The starting design was a nanobody modelled against a cupin type-2 domain-containing protein from Alphaproteobacteria. Residues are numbered sequentially along each chain, not by an antibody scheme.

Target sequence: MIGIAEIAPNVSIGRHTHPGPESGYLIEGGFELLIDGEAPRMLKAGDSYKVPPRTVHDAKTGPEGAKVIATYVVEKGQPIASPAK

Starting nanobody: QVQLVESGGGLVQAGGSLKVSCAASGRISSRITLAWFRQAPGKEREFVSGITHNLIKIYADSVKGRFTISRDNTKNTVSLQMDSLKPEDTAVYYCAAVQEGPYDDFEEADYDYWGQGTQVTVSS

Structure prediction before any mutation:
């Protein structure tokens, strides 16, 4: 599944997981990618990222917000995101 | 419990524009996610666009650059401005919601509340 996300400045997506892997590519702006068990990464336009299956992560945008192309591997009819603490 | 009512559907010529709106009422969480899905005759319902409480806007690739989602939290409404409409956009457009939902979510199985739909017909 491929989607385009437009994220306002200075927001947190919130901690969550996906059952399958996520791949993303930043078109514009930037965010801090927070993957549990890994050091935080600052991403900018032109950067790409991957999140392993069932891995808690969050993203926090800076003052420019972000525009992202994201791809998820999911089974049809199944949730692709679950909230996490 | 959330009630969703769509409006603004109609008949429009290809290349035209239309705005559909959805009013949400009932017990609305501050973290509600609102979305538009559509279903063409004989096809499965598909995600069109969604918007979270913290203004994350998501678009299916097929409508990117043509559709714009917005919400008015003072009126608890979500709107979808549809520009450069094509005959392939003909469908019943459904408003959907989830109160404590997943973020960046495209799947209908994650949405708990649904409107009755509004017909959009794009003639060639």
């Amino acid at each position: 599944m491929i989607g385009i996300a437009e994220i306002a400045p200075n927001v947190s997506i919130g901690r969550h997981t996906h059952p399958g892997p996520e791949s993303g590519y930043l078109i514009e702006g930037g965010f801090e990618l927070l993957i549990d068990g890994e050091a935080p990464r600052m991403l900018k336009a032109g950067d790409s990222y991957k999140v392993p299956p069932r891995t808690v992560h969050d993203a926090k945008t800076g003052p420019e917000g972000a525009k992202v192309i994201a791809t998820y591997v999911v089974e049809k009819g199944q949730p692709i995101a679950s909230p996490a603490k | 419990q959330v009630q969703l009512v769509e409006s603004g559907g109609g008949l429009v010529q290809a290349g035209g524009s239309l705005k559909v709106s959805c009013a949400a009422s009932g017990r609305i969480s501050s973290r509600i996610t609102l979305a538009w899905f559509r279903q063409a005759p004989g096809k499965e319902r598909e995600f069109v666009s969604g918007i979270t409480h913290n203004l994350i806007k998501i678009y299916a690739d097929s409508v990117k650059g043509r559709f714009t989602i917005s919400r008015d939290n003072t009126k608890n409404t979500v709107s979808l401005q549809m520009d450069s409409l094509k005959p392939e956009d003909t469908a019943v457009y459904y408003c959907a919601a989830v109160q404590e939902g997943p973020y960046d979510d495209f799947e209908e199985a994650d949405y708990d509340y649904w409107g009755q739909g509004t017909q959009v017909t794009v003639s060639s």

The nanobody sat on the target mainly through two loops. CDR2 ran alongside a target strand, with K57 and Y59 forming backbone hydrogen bonds to target E6 and I4, while I56 rested against target I7 and I13. In CDR3, F106 lay against target M1, Y72 and I80, D104 hydrogen-bonded to target Y72, and E107, A109 and D110 met the target loop from G77 to I80. Framework residue E44 added a salt bridge to target K76. All structures and effects described here were computed, and none was measured.

The first design carried P102V in CDR3 and was predicted to be neutral. Valine touched target A81 as proline had, and new contacts nearby, including a hydrogen bond from binder Y103 to target Y72, brought no evident advantage. The starting design remained the current lead.

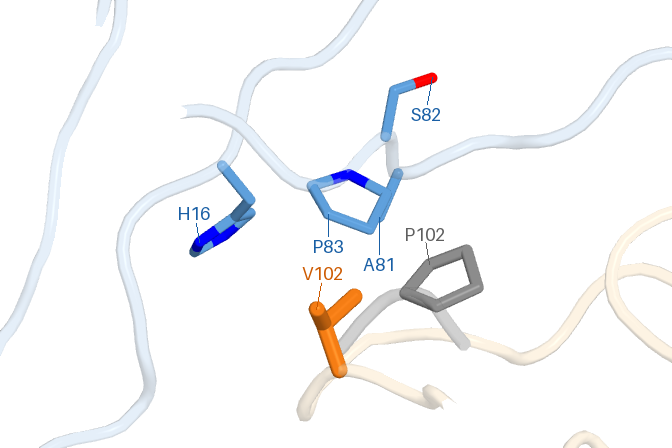
P102V near target H16, A81 and P83, with the old side chain in gray, the new one in orange and target residues in blue. Here and below, any dashes link polar atoms that lie close in one sampled model; the description keeps to bonds found in a majority of the models.

N54H+Y59L, both in CDR2, was expected to reduce affinity. N54 had touched target V11 and hydrogen-bonded to the backbone of S12, while Y59 had lain against target E6. The variant could not be placed reliably, so the loss could not be traced to either mutation.

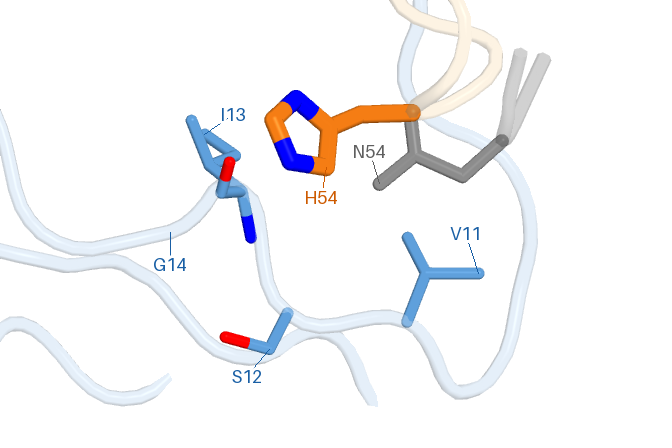
N54H beside target V11, S12 and I13.

The CDR3 pair D104F+F106Q was predicted to be deleterious. It removed the carboxylate that bonded to target Y72 and put a polar amide where a ring had met target M1, Y72 and I80. Reversing the polar and nonpolar character of these positions may have mismatched both, although no dependable structure was available to show it.

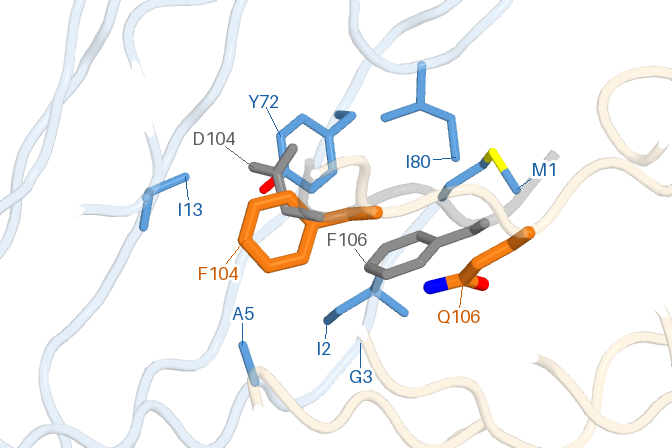
D104F+F106Q with target M1, Y72 and I80.

K57Q+Y59N was expected to give a weaker binder. Both original CDR2 residues paired with the target strand through their backbones, which in principle the replacements could also do. The binding mode was uncertain, but loss of the tyrosine ring against target E6, or the low strand propensity of asparagine, may have contributed.

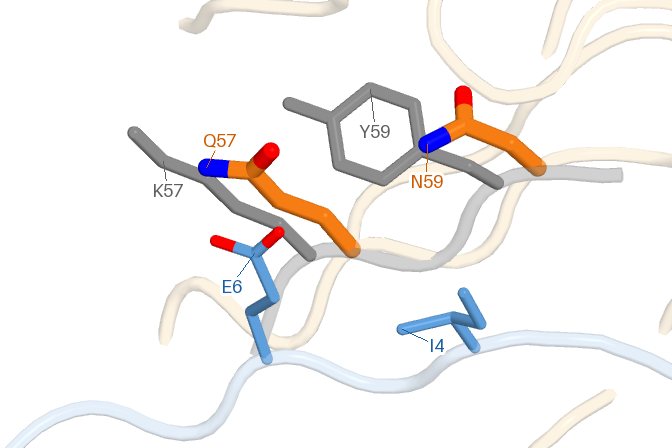
K57Q+Y59N alongside target I4 and E6.

The next design, I56G+D105N, was predicted to lower affinity. Glycine removed the CDR2 side chain that had covered target I7 and I13, whereas D105 in CDR3 had only grazed target I80 and A81. Lost hydrophobic contact was a plausible cause, but the mutations were not separated and the complex was not modelled with confidence.

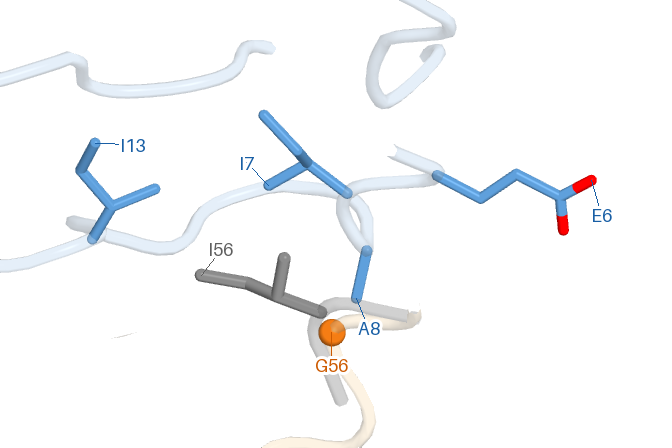
I56G next to target I7 and I13.

At the same positions, I56L+D105A was predicted to be beneficial. Leucine kept the contacts with target I7 and I13, alanine made no consistent contact, and binder A109 gained contacts with target Q78 and P79. Leucine may have fitted the hydrophobic patch better, or removing a little-used charge may have helped CDR3 settle. Both mutations were carried forward in the current lead.

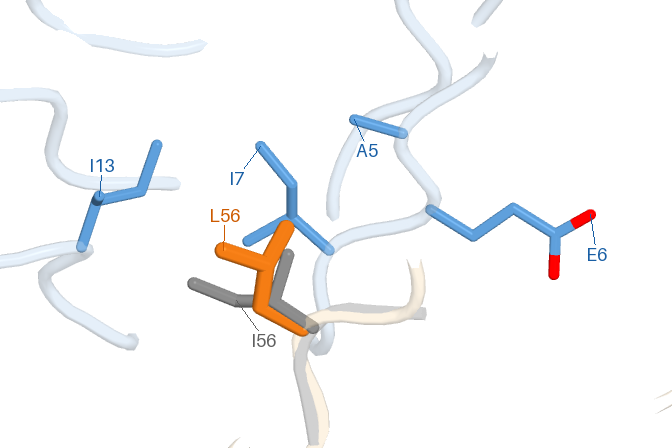
I56L with target A5, I7 and I13.

Y59D, made on this new background, was expected to reduce affinity sharply. The tyrosine had paired with the backbone of target I4 and leaned on E6. No trustworthy pose emerged for the variant, but aspartate would put a negative charge near that glutamate as well as removing the ring, which could explain the size of the effect.

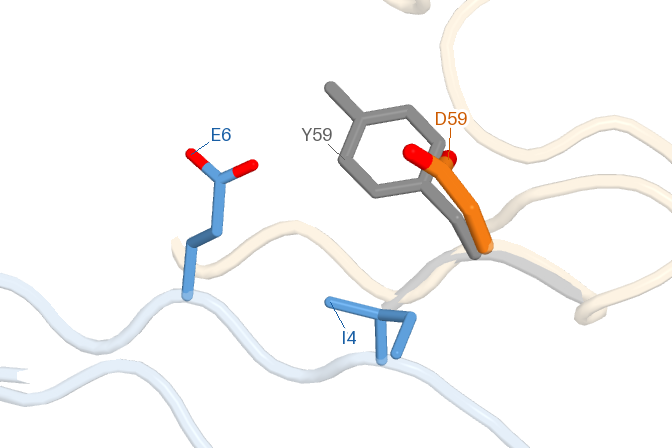
Y59D beside target I4 and E6.

Y59M was predicted to be deleterious, though less severely. Methionine is uncharged and largely nonpolar, yet this design also lacked a well-defined position on the target. The result suggested that hydrophobicity alone could not replace the tyrosine ring against target E6.

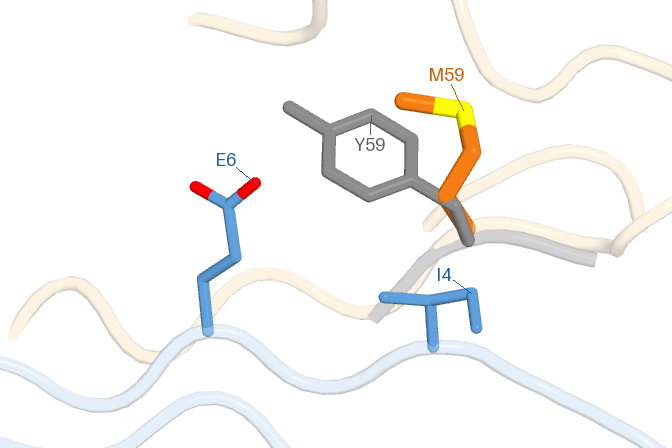
Y59M beside target I4 and E6.

P102V+F106M, in CDR3, was expected to enhance affinity. In the current lead, P102 had only brushed target I13 and G14, whereas valine met target H16, A81 and P83. Methionine retained the contacts of F106 with target M1, Y72 and I80 and also reached G3, perhaps because a flexible chain followed this surface more closely than a ring.

Elsewhere, binder I58 gained contact with target G3 and A5, binder Y103 exchanged target H16 for A5, and binder N54 lost its hydrogen bond to target S12. The earlier neutrality of P102V hinted at a role for methionine, but the background had changed and F106M was never tried alone. The double mutant became the current lead.

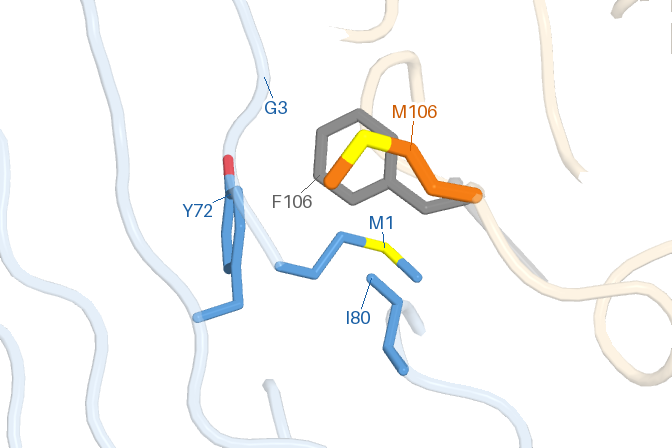
F106M among target M1, G3, Y72 and I80.

The neighbouring mutation E107S was expected to make a stronger binder. Glutamate had lain against target M1 and I80, nonpolar residues that offered nothing to its charge. Serine stayed against I80 and formed a hydrogen bond to the backbone of target Q78. A small hydroxyl group apparently suited this loop well enough to offset the loss of contact between binder M106 and target I80, and E107S joined the current lead.

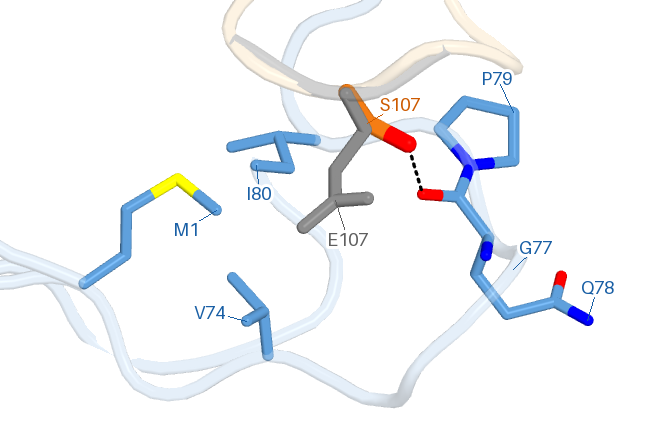
E107S with target M1, Q78 and I80.

K57R+D110K was predicted to be strongly deleterious. K57 in CDR2 had paired with the backbone of target E6, and D110 in CDR3 had hydrogen-bonded to the backbone of target I80 and A81. A lysine side chain cannot accept hydrogen bonds as aspartate does, making the charge reversal the likelier cause. However, the variant had no reliable pose, and a cost from arginine could not be excluded.

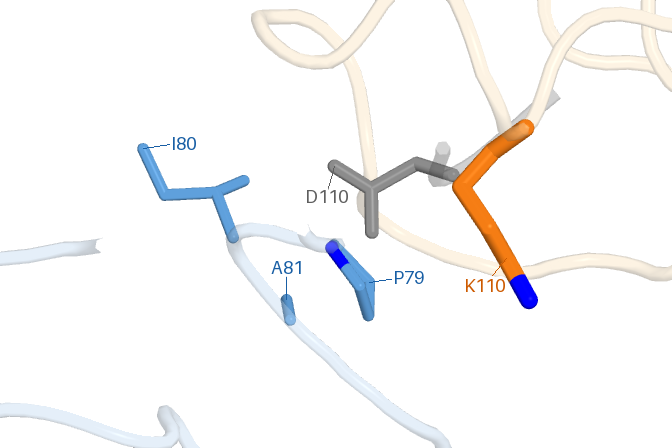
D110K near target P79, I80 and A81.

T52S, in CDR2, was expected to leave affinity essentially unchanged. Neither threonine nor serine made persistent contact with the target, consistent with the methyl group mattering little to the interface. The mutation was not retained.

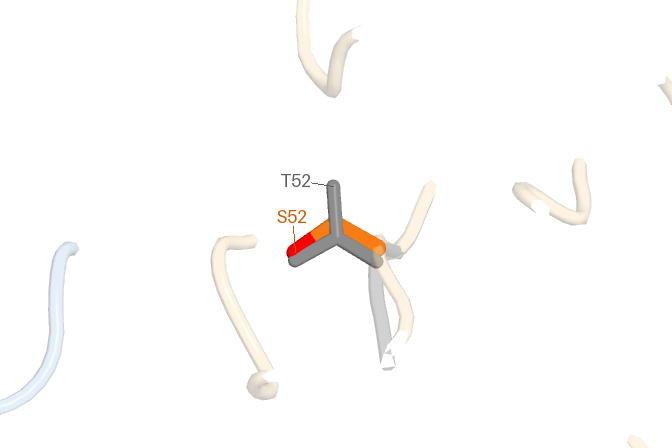
T52S, with no target residue close enough to be drawn.

The design with L55N+D104E was expected to be a weaker binder. Position 55 in CDR2 only skimmed target E6 and A8 before and after. In CDR3, glutamate kept the hydrogen bonds of D104 to target H18 and Y72 and added one to H16, while remaining near the like charge of target E22. These contacts did not explain the decline, and showed that an extra hydrogen bond need not signal a better design.

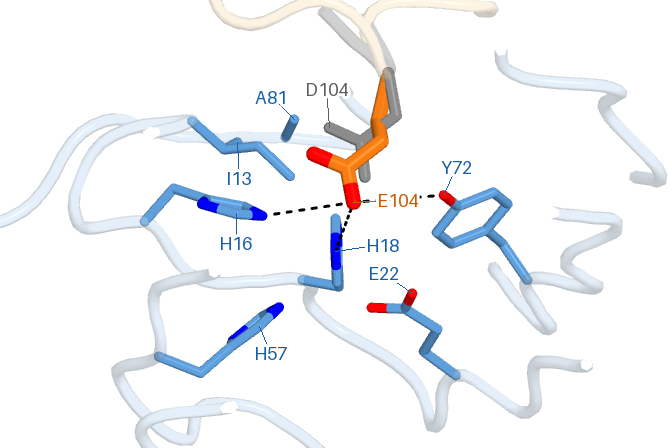
D104E among target H16, H18, E22 and Y72.

L56K, in CDR2, was predicted to reduce affinity greatly. Leucine had touched target I7, V11 and I13, and lysine kept the isoleucines but lost V11. Binder I58 also lost target G3 and A5, and binder V102 lost target H16, although binder Y103 and M106 gained contacts. Placing a charged group on a hydrophobic patch was probably costly and may have disturbed the adjoining part of CDR2.

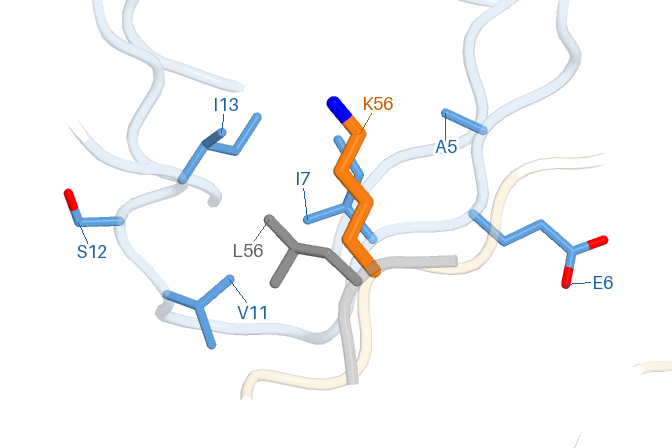
L56K against target I7, V11 and I13.

I58V+D104P was expected to yield a much weaker binder. The shorter valine in CDR2 touched target A5 but no longer G3. Proline in CDR3 gave up the hydrogen bonds to target H18 and Y72 and made no stable contact in return. Binder Y103 shifted from target A5 to Y72 and A81, while binder D61 and V102 lost target I2 and A81, respectively. The missing polar bonds and a constrained loop may have mattered, but neither mutation was isolated.

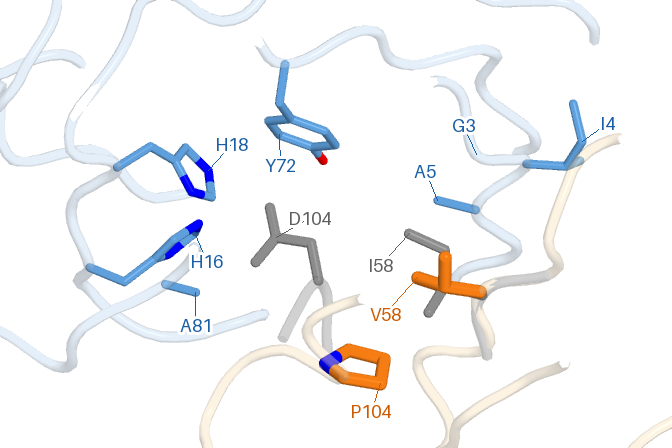
I58V+D104P with target G3, A5, H18 and Y72.

Y59D+E100D was predicted to be highly deleterious. E100 in CDR3 had made only marginal contact with target P83, whereas Y59 belonged to the strand pairing. The variant's placement was unresolved, but Y59D alone had caused a large predicted loss earlier and was probably sufficient here.

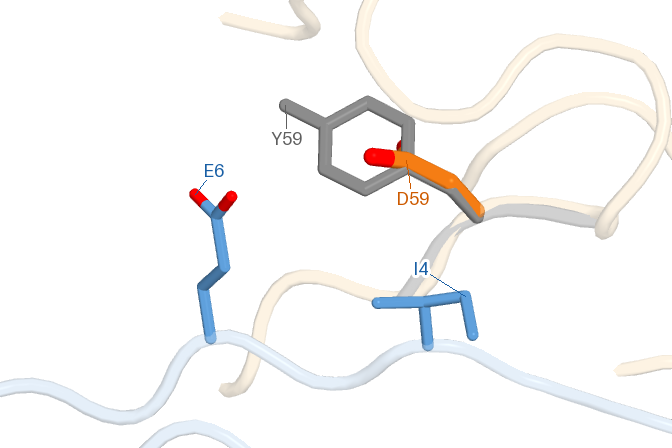
Y59D near target I4 and E6, with the variant laid onto the earlier design's pose.

E100I+M106V, both in CDR3, was expected to reduce affinity markedly. Isoleucine, like glutamate, scarcely reached target P83. Valine kept target M1 and picked up I80, but lost the contacts that methionine had made with target G3 and Y72. A new contact between binder framework residue F47 and target M1 did not compensate. The short, branched valine may have lacked the necessary reach, although E100I could also have affected the loop.

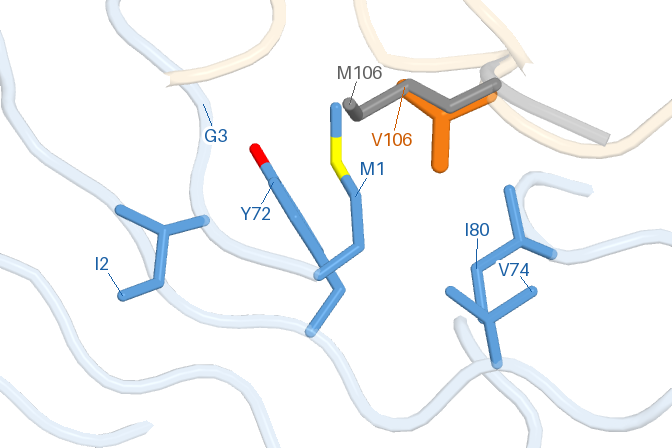
M106V among target M1, G3, Y72 and I80.

The best design overall was therefore I56L+P102V+D105A+F106M+E107S. It was expected to be a far stronger binder than the starting nanobody, and its interface was predicted with moderate confidence.

Final nanobody: QVQLVESGGGLVQAGGSLKVSCAASGRISSRITLAWFRQAPGKEREFVSGITHNLLKIYADSVKGRFTISRDNTKNTVSLQMDSLKPEDTAVYYCAAVQEGVYDAMSEADYDYWGQGTQVTVSS

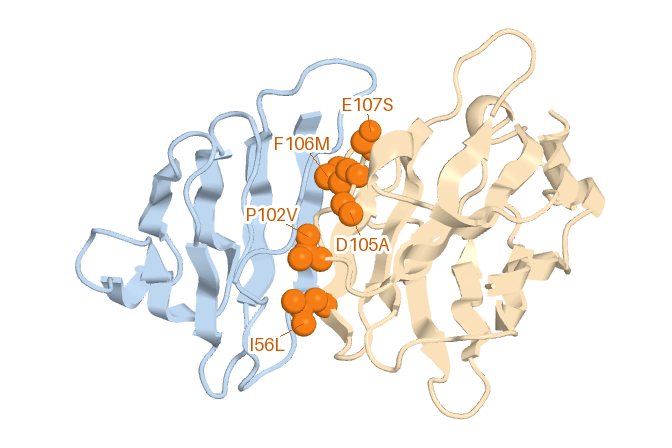
The whole final complex, with the target in pale blue, the binder in pale orange and the side chains that differ from the start as orange spheres.

Taken together, the predictions favored a binder that paired CDR2 with the target strand at I4 and E6 and spread CDR3 from target M1 and Y72 to the loop at Q78 to P83. In CDR2, they favored an aliphatic side chain such as leucine at position 56 against target I7, V11 and I13, with isoleucine retained at 58 and tyrosine at 59. Every design that replaced this tyrosine fared worse.

In CDR3, the preferred combination had valine at 102, alanine at 105, a long, flexible, nonpolar side chain at 106 and a small hydrogen-bonding one at 107. Aspartate remained at 104 to engage target H18 and Y72, and at 110 to engage the backbone of the target loop. The clearest things to avoid were a positive charge at binder position 56 and a negative charge at 59. On the less direct evidence of paired mutations, the predictions also disfavored glycine at 56, a polar or short branched residue at 106, replacement of D104, and charge reversal at 110.